User: The target is an LppP/LprE family lipoprotein from Rothia kristinae, and the binder is a nanobody.

Target sequence: MTAQQALESALPQVPQFDDGERWAWDASTADTGGFSDCAQLSWITVGIQGATGSSPYQILLFHRGEFIGPATERAYGFAPRVQRIDDAAIQVTYRWAGRGETTAGASRTAVSVFRWNELRGAADRAGELPPT

Starting nanobody: QVQLVETGGGLVQPGGSLRLSCTASGFDFDPGFATWYRQAPGKQRELVAVIFSDGSLKNYTDSVRGRFTISRDNTKNMVYLQMNSLKPEDTAVYYCNVEDSDSWGQGTQVTVSS

The two are predicted to dock like this:
Amino acid sequence: MTAQQALESALPQVPQFDDGERWAWDASTADTGGFSDCAQLSWITVGIQGATGSSPYQILLFHRGEFIGPATERAYGFAPRVQRIDDAAIQVTYRWAGRGETTAGASRTAVSVFRWNELRGAADRAGELPPT
Amino acid sequence: QVQLVETGGGLVQPGGSLRLSCTASGFDFDPGFATWYRQAPGKQRELVAVIFSDGSLKNYTDSVRGRFTISRDNTKNMVYLQMNSLKPEDTAVYYCNVEDSDSWGQGTQVTVSS
């Protein structure tokens, strides 16, 4: 299974952005470099059409090429940094703008670790998420 | 409901070591993962380390990698953080959690200064 096939299969299953309006996830924004149909956990990062700096991004998670859901129930602004830890786990660094910070000056971070949990058939998340 | 008690903090010189302990109690002490966080004054709480249930995966924030070690002892309901080569930047209140529950302990203060 290619990263493009996985993305196309997953996108219809991703909830719209939570402001009450339907957002069009834009496949052309996707970063598929983290995808692997062999890894216990892999990912694709996707944004929306017409994105600005604080526009929502979502991380799509895969187990051996099969979509297992978005990393988080809601999407967060700013492109996240995703780093592979091992075959089954990734570290995600989210950014957010604290009080008094501009979009360009957003300096606050939240770090989460996601790990494939074979018993649950899902990813576990440890760590922080941006404030809502 | 999970209850968390952190101990082992203190004042230490740069380059020193401390071992933090976390006692977690509740119905079922076999959490899928356990974490250590820290919070310095005026800063947001940040992830320091995580350990997953079989102990096979551990992860650390970059600033502590190679210096801190998380471990757990499920027979004693304990999670540990061994902190070596301590730096002033490590000064914070340290908190543990299990499966990122909504319950938090009081934390344990770590102060690194000469």

How does this design sit on the target?

Model: It lies against the target's strands. All structures and effects described here come from computation rather than experiment. Numbering is sequential along each chain, not an antibody scheme.

In the binder's CDR2, Val50 and Phe52 cover target Val113, Phe52 and Leu57 lean on target Arg115, and Asp54 forms a salt bridge with that arginine. Binder Asn59 touches target Ile85 and hydrogen-bonds to Gln91. Phe33 in CDR1 rests on target Asp124 and Ala126, while framework Tyr37 and CDR3 Asp100 hydrogen-bond to the backbone of target Gly127.

User: Call the best design so far the template. What do the binder changes Phe52Glu and Asp100Ile do to it?

Model: They are predicted to destabilize the complex severely, and the candidate has no reliable placement. Glutamate puts charge where a ring covered target Val113, and isoleucine's side chain cannot hydrogen-bond to target Gly127. Either could be responsible.

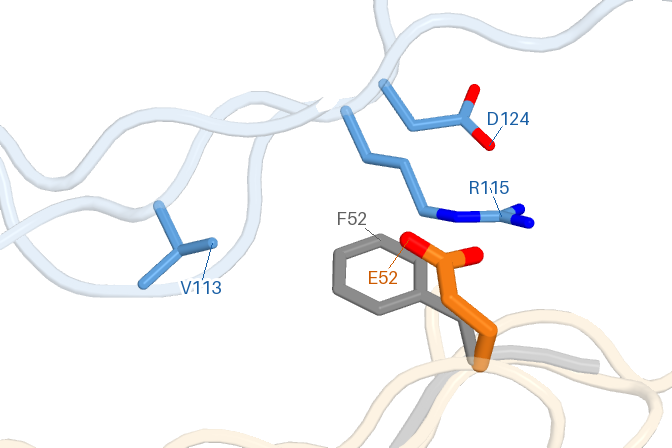
Phe52Glu overlaid on the template's pose, with the old side chain gray, the new one orange, and target Val113, Arg115 and Asp124 blue. These views use one predicted model apiece and draw its polar contacts as dashes; the text counts only contacts that most of the models share.

User: What about Ser56Arg with Leu57Ile?

Model: The modelled interaction gets weaker, and its geometry is uncertain. Ser56 only grazes target Arg115, so an arginine there may bring like charges together. Isoleucine also reshapes the side chain lying against target Ala89 and Arg115.

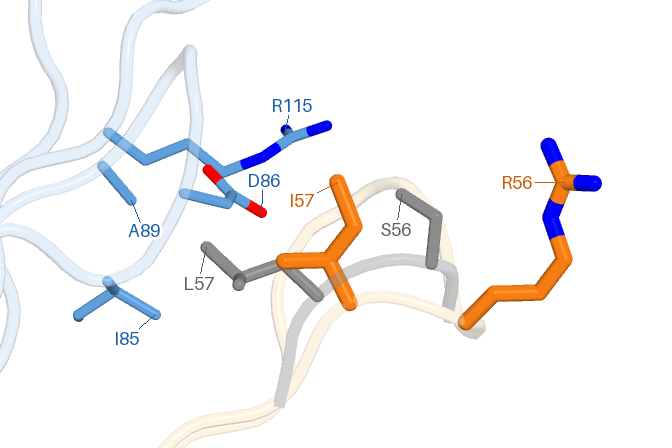
Ser56Arg and Leu57Ile overlaid on the template's pose, with target Ile85, Ala89 and Arg115.

User: And Phe33Gln with Val50Ile?

Model: This pair is expected to reduce affinity sharply. No dependable pose emerges. Glutamine removes the ring resting on target Asp124 and Ala126, while isoleucine adds bulk over target Val113, but this candidate cannot separate their effects.

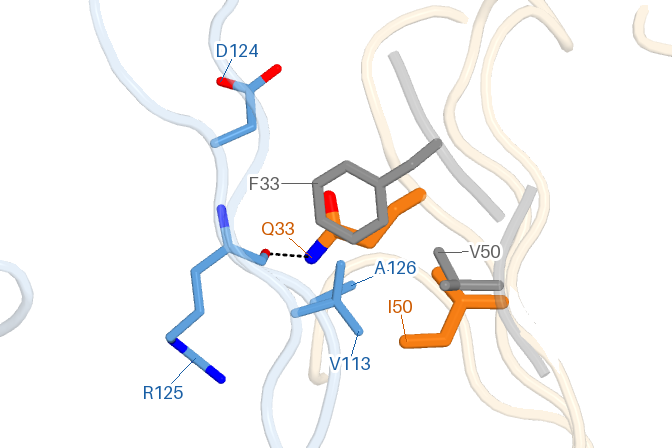
Phe33Gln and Val50Ile beside target Val113, Asp124 and Ala126.

User: How does Leu57Met fare alone?

Model: It is predicted to diminish binding greatly, leaving the nanobody's position unresolved. Leucine fits against target Ala89 and Arg115. Methionine is also hydrophobic but longer and more flexible, which suggests that shape matters here.

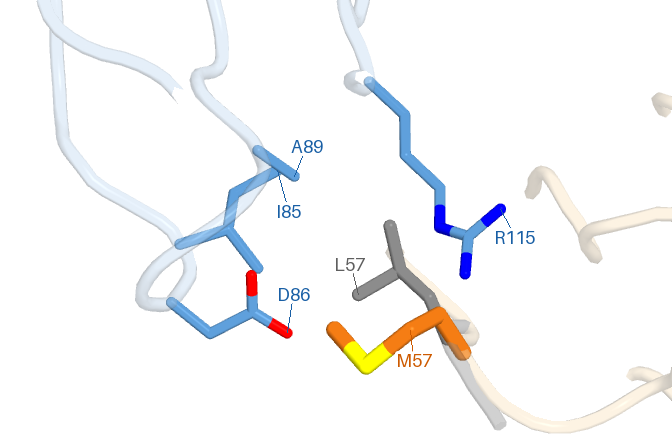
Leu57Met overlaid on the template's pose, near target Ile85, Ala89 and Arg115.

User: What happens with Val50Ile and Asp100Glu?

Model: Predicted binding is about the same, so the template stays. Ile50 keeps valine's contacts with target Val113 and Ala126. Glu100 trades the hydrogen bond to target Gly127 for a salt bridge with Arg125. Elsewhere, binder Tyr37 loses target Gly127 and binder Gln44 gains target Arg108, so gains and losses may cancel. Since Ile50 is tolerated here, Phe33Gln looks the likelier cause of the earlier drop.

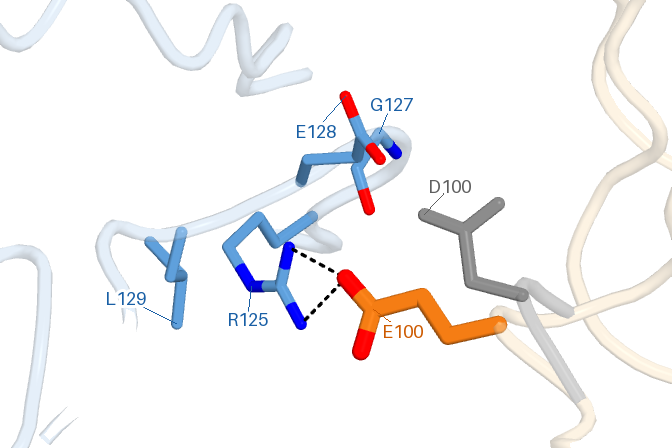
Asp100Glu with the old binder overlaid on the new pose, near target Arg125, Gly127 and Glu128.

User: And Leu57Val with Asp100Asn?

Model: The modelled interaction gets stronger, and this candidate becomes the template. Val57 retains target Ala89 and Arg115 and adds Ile85. Asn100 hydrogen-bonds to the backbone of target Arg125 instead of Gly127. Snugger hydrophobic packing or the neutral amide could each help, though neither is isolated.

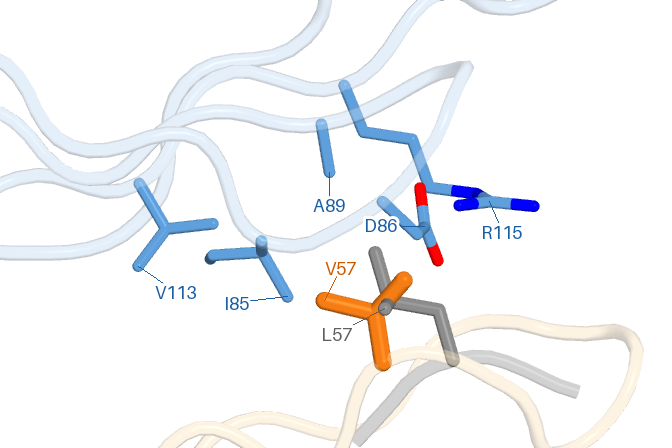
Leu57Val among target Ile85, Ala89 and Arg115.

User: What do Phe33Trp and Phe52Ala do?

Model: They are expected to reduce affinity heavily, with no trustworthy pose. Alanine probably leaves a gap over target Val113 and Arg115, while tryptophan may crowd target Asp124, Arg125 and Ala126, where Phe33 now rests.

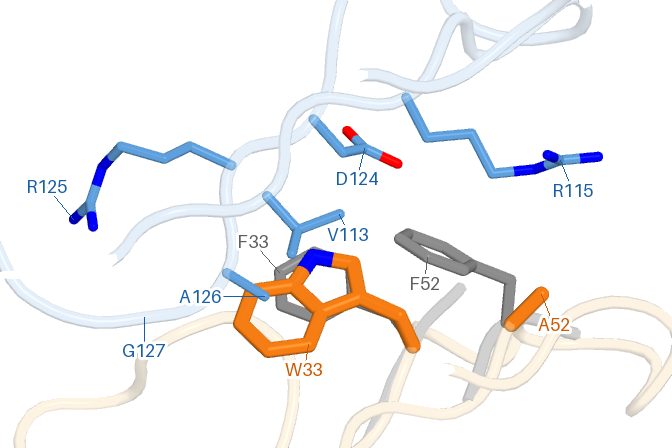
Phe33Trp and Phe52Ala overlaid on the template's pose, with target Val113, Arg115, Asp124 and Ala126.

User: How about Phe52Tyr with Asn100Ser?

Model: The modelled interaction becomes far weaker, and the binder cannot be placed with confidence. Tyrosine adds a hydroxyl that may lack a partner near target Val113, and serine may be too short to reach the backbone of target Arg125.

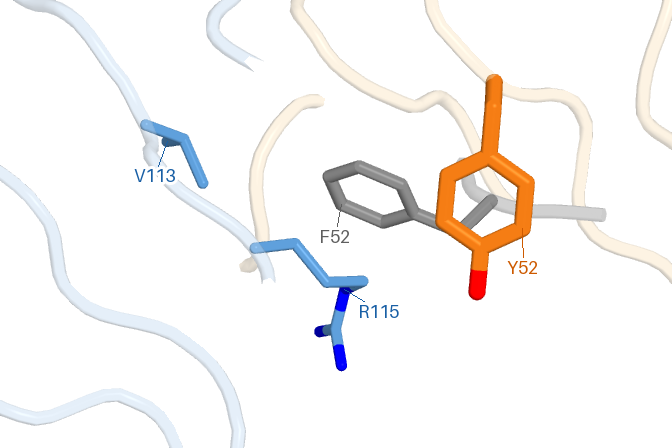
Phe52Tyr beside target Val113 and Arg115.

User: What does Glu99Asn do?

Model: It is predicted to diminish binding. Neither side chain touches the target consistently. Binder Val57 loses its contact with target Arg115, so the effect may be indirect, by a route the contacts do not reveal.

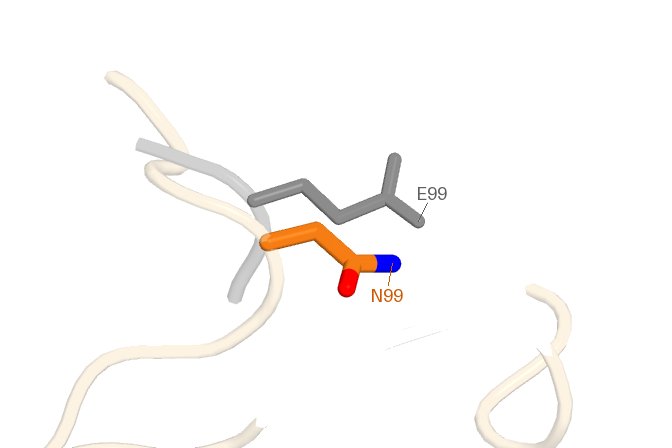
Glu99Asn, with no target residue close enough to draw.

User: And Phe33Leu with Asn59Val?

Model: A large reduction in affinity is expected, and the arrangement is uncertain. Leucine lacks the flat face that Phe33 presents to target Asp124 through Ala126, and valine cannot reproduce Asn59's hydrogen bond to target Gln91. Both losses may contribute.

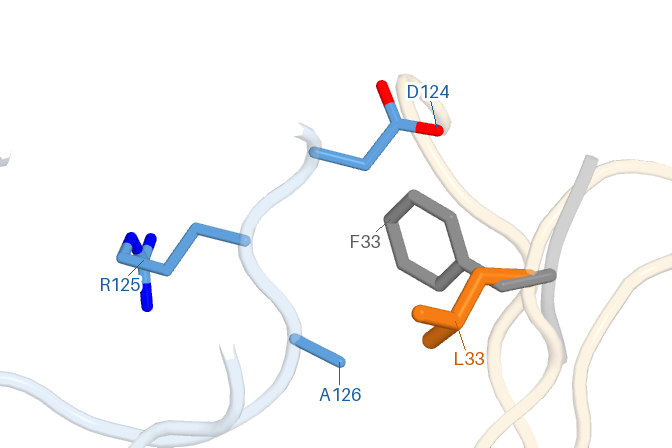
Phe33Leu overlaid on the template's pose, against target Asp124, Arg125 and Ala126.

User: What about Gly55Asp?

Model: This change is predicted to stabilize the complex, and it joins the template. Neither residue makes a lasting target contact, so contacts do not explain the gain. Aspartate might restrain the CDR2 loop or complement the charge of target Arg115 from a distance.

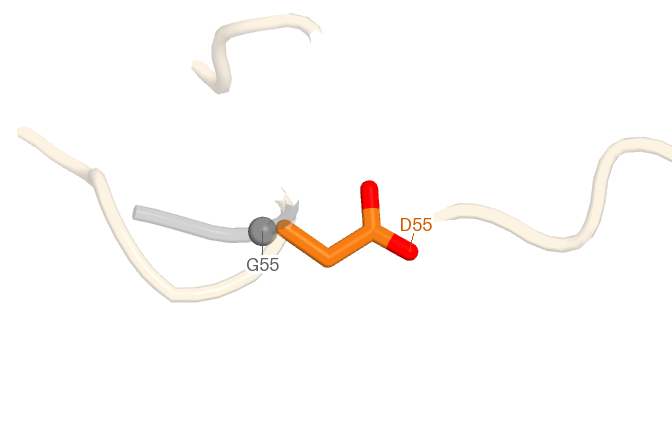
Gly55Asp, with no target residue near enough to show.

User: How do Phe52Tyr and Asn59Met fare together?

Model: They are predicted to diminish binding steeply, and no convincing pose results. The tyrosine hydroxyl may again sit poorly by target Val113 and Arg115, while methionine removes the amide that bonds to target Gln91.

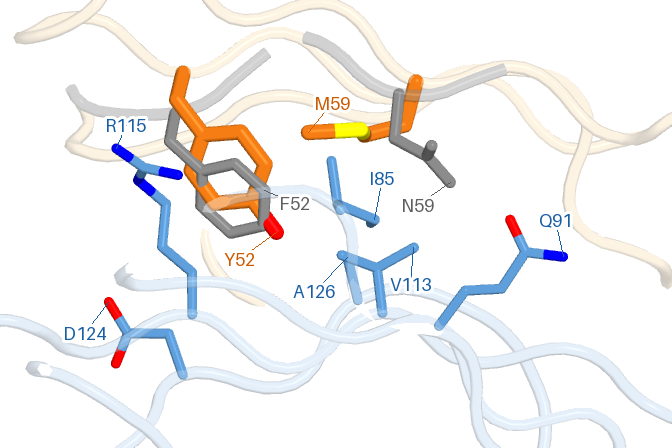
Phe52Tyr and Asn59Met with target Ile85, Gln91, Val113 and Arg115.

User: And Phe33Val with Phe52Tyr?

Model: Here the modelled interaction gets much weaker, without a settled placement. Valine probably covers less of target Asp124 through Ala126 than the ring does. Tyr52 is again a suspect, but again has a companion change.

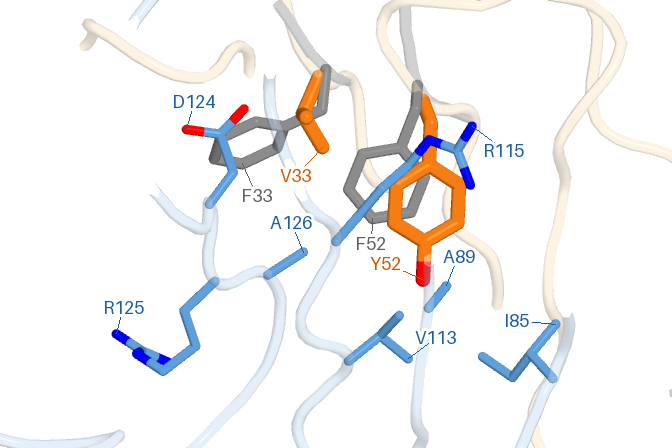
Phe33Val and Phe52Tyr overlaid on the template's pose, near target Val113, Arg115, Asp124 and Ala126.

User: What does Asn59Met do by itself?

Model: It is expected to reduce affinity. Methionine still touches target Ile85 and Val113 but loses the hydrogen bond to Gln91, and binder Val50 slips off target Val113. A small polar residue seems to suit this spot better. The drop is milder than with Phe52Tyr included, implying that tyrosine does harm of its own.

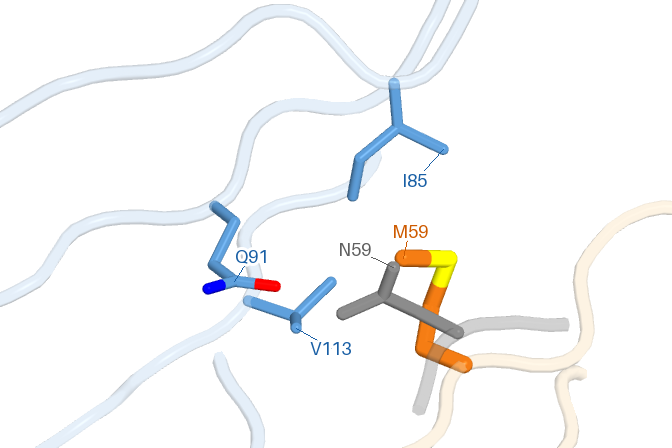
Asn59Met beside target Ile85, Gln91 and Val113.

User: What about Val50Trp with Asn100Tyr?

Model: The pair is predicted to destabilize the complex greatly, leaving no reliable pose. Val50 sits against target Val113 and Ala126, and Asn100 against the backbone of target Arg125. Large rings may not fit at such close quarters.

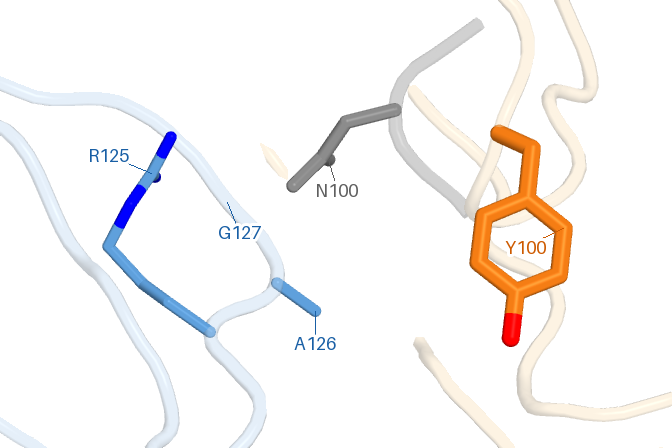
Asn100Tyr overlaid on the template's pose, by target Arg125, Ala126 and Gly127.

User: And Phe33Arg with Asn59Ile?

Model: Predicted binding diminishes drastically, and the binder's position is unclear. Arginine replaces a ring with positive charge near target Arg125, possibly causing repulsion, while isoleucine offers target Gln91 no side-chain hydrogen bond.

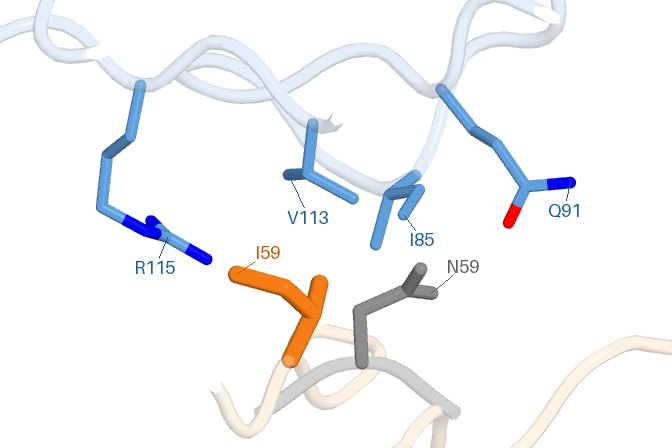
Asn59Ile with target Ile85, Gln91, Val113 and Arg115.

User: What happens with Thr35Ile and Phe52Trp?

Model: They are expected to enhance affinity, and both enter the template. Thr35 hardly reaches target Ala126, whereas isoleucine settles against it. Trp52 keeps target Val113 and Arg115 and extends to Asp124 and Ala126. Fuller coverage of this patch plausibly explains the gain, though neither change is tested alone.

Other contacts shift too. Binder Gln44 and Asn100 gain hydrogen bonds to the backbones of target Thr109 and Gly127, respectively, while binder Tyr37 releases Gly127 and binder Phe33 leaves target Asp124.

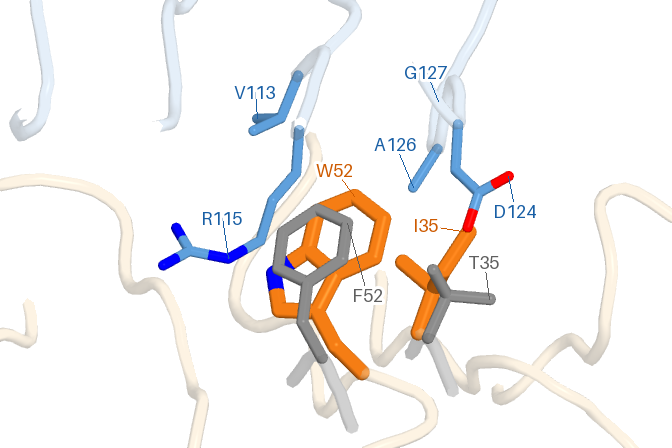
Thr35Ile and Phe52Trp with target Val113, Arg115, Asp124 and Ala126.

User: How about Ile35Phe with Val50Leu?

Model: The modelled interaction gets far weaker, with no credible placement. Both template residues touch target Ala126, so enlarging them together probably overfills the space around it.

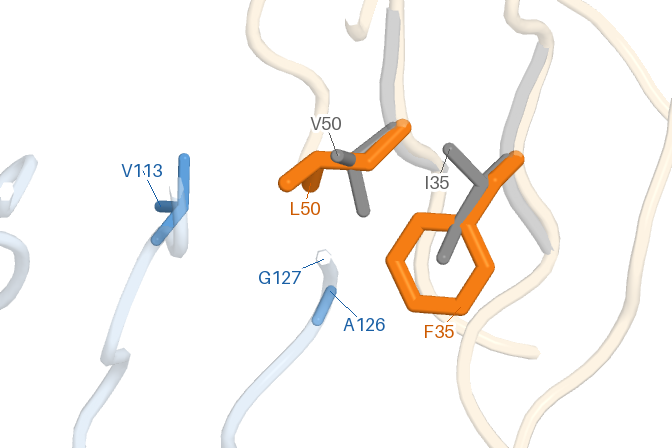
Ile35Phe and Val50Leu overlaid on the template's pose, near target Val113, Ala126 and Gly127.

User: Which design is best overall?

Model: The template carrying Thr35Ile, Phe52Trp, Gly55Asp, Leu57Val and Asp100Asn. Together these are predicted to boost binding greatly over the start, and the interface is modelled with confidence.

Final nanobody: QVQLVETGGGLVQPGGSLRLSCTASGFDFDPGFAIWYRQAPGKQRELVAVIWSDDSVKNYTDSVRGRFTISRDNTKNMVYLQMNSLKPEDTAVYYCNVENSDSWGQGTQVTVSS

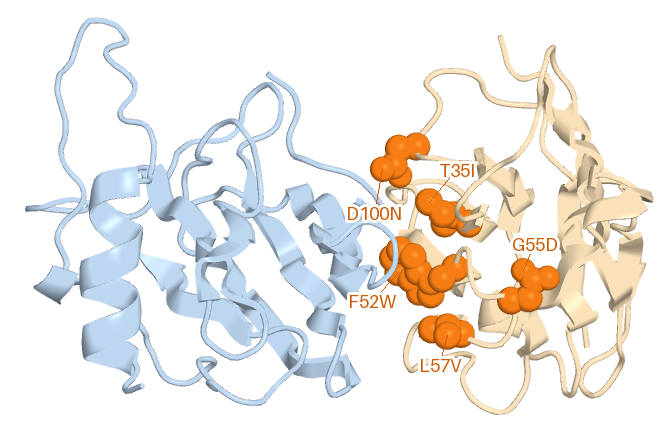
The final complex, with the target pale blue, the binder pale orange and the changed side chains as orange spheres.

User: So what does this target want from a binder?

Model: The predictions favor close hydrophobic coverage of target Val113, Ala126 and the stem of Arg115. On the binder, that means phenylalanine at 33, tryptophan at 52 paired with isoleucine at 35, and compact valines at 50 and 57. Isoleucine also appears tolerable at 50.

Around that core, they favor small amides. Binder Asn100 bonds to the backbone of target Arg125 and Gly127. Asparagine remains preferred at 59, although in the final model it touches target Ile85 without the Gln91 bond. The framework contributes as well, with Gln44 against target Arg108 and Thr109, and Arg45 in a salt bridge with target Glu128. Binder Asp55 and Glu99 are favored despite having no steady contact.

The predictions argue most directly against methionine at 57 or 59, asparagine at 99 and tyrosine at 52. With less certainty, because the changes come in pairs, they also discourage replacing Phe33, removing the ring at 52, or crowding 35, 50 and 100 with aromatic side chains.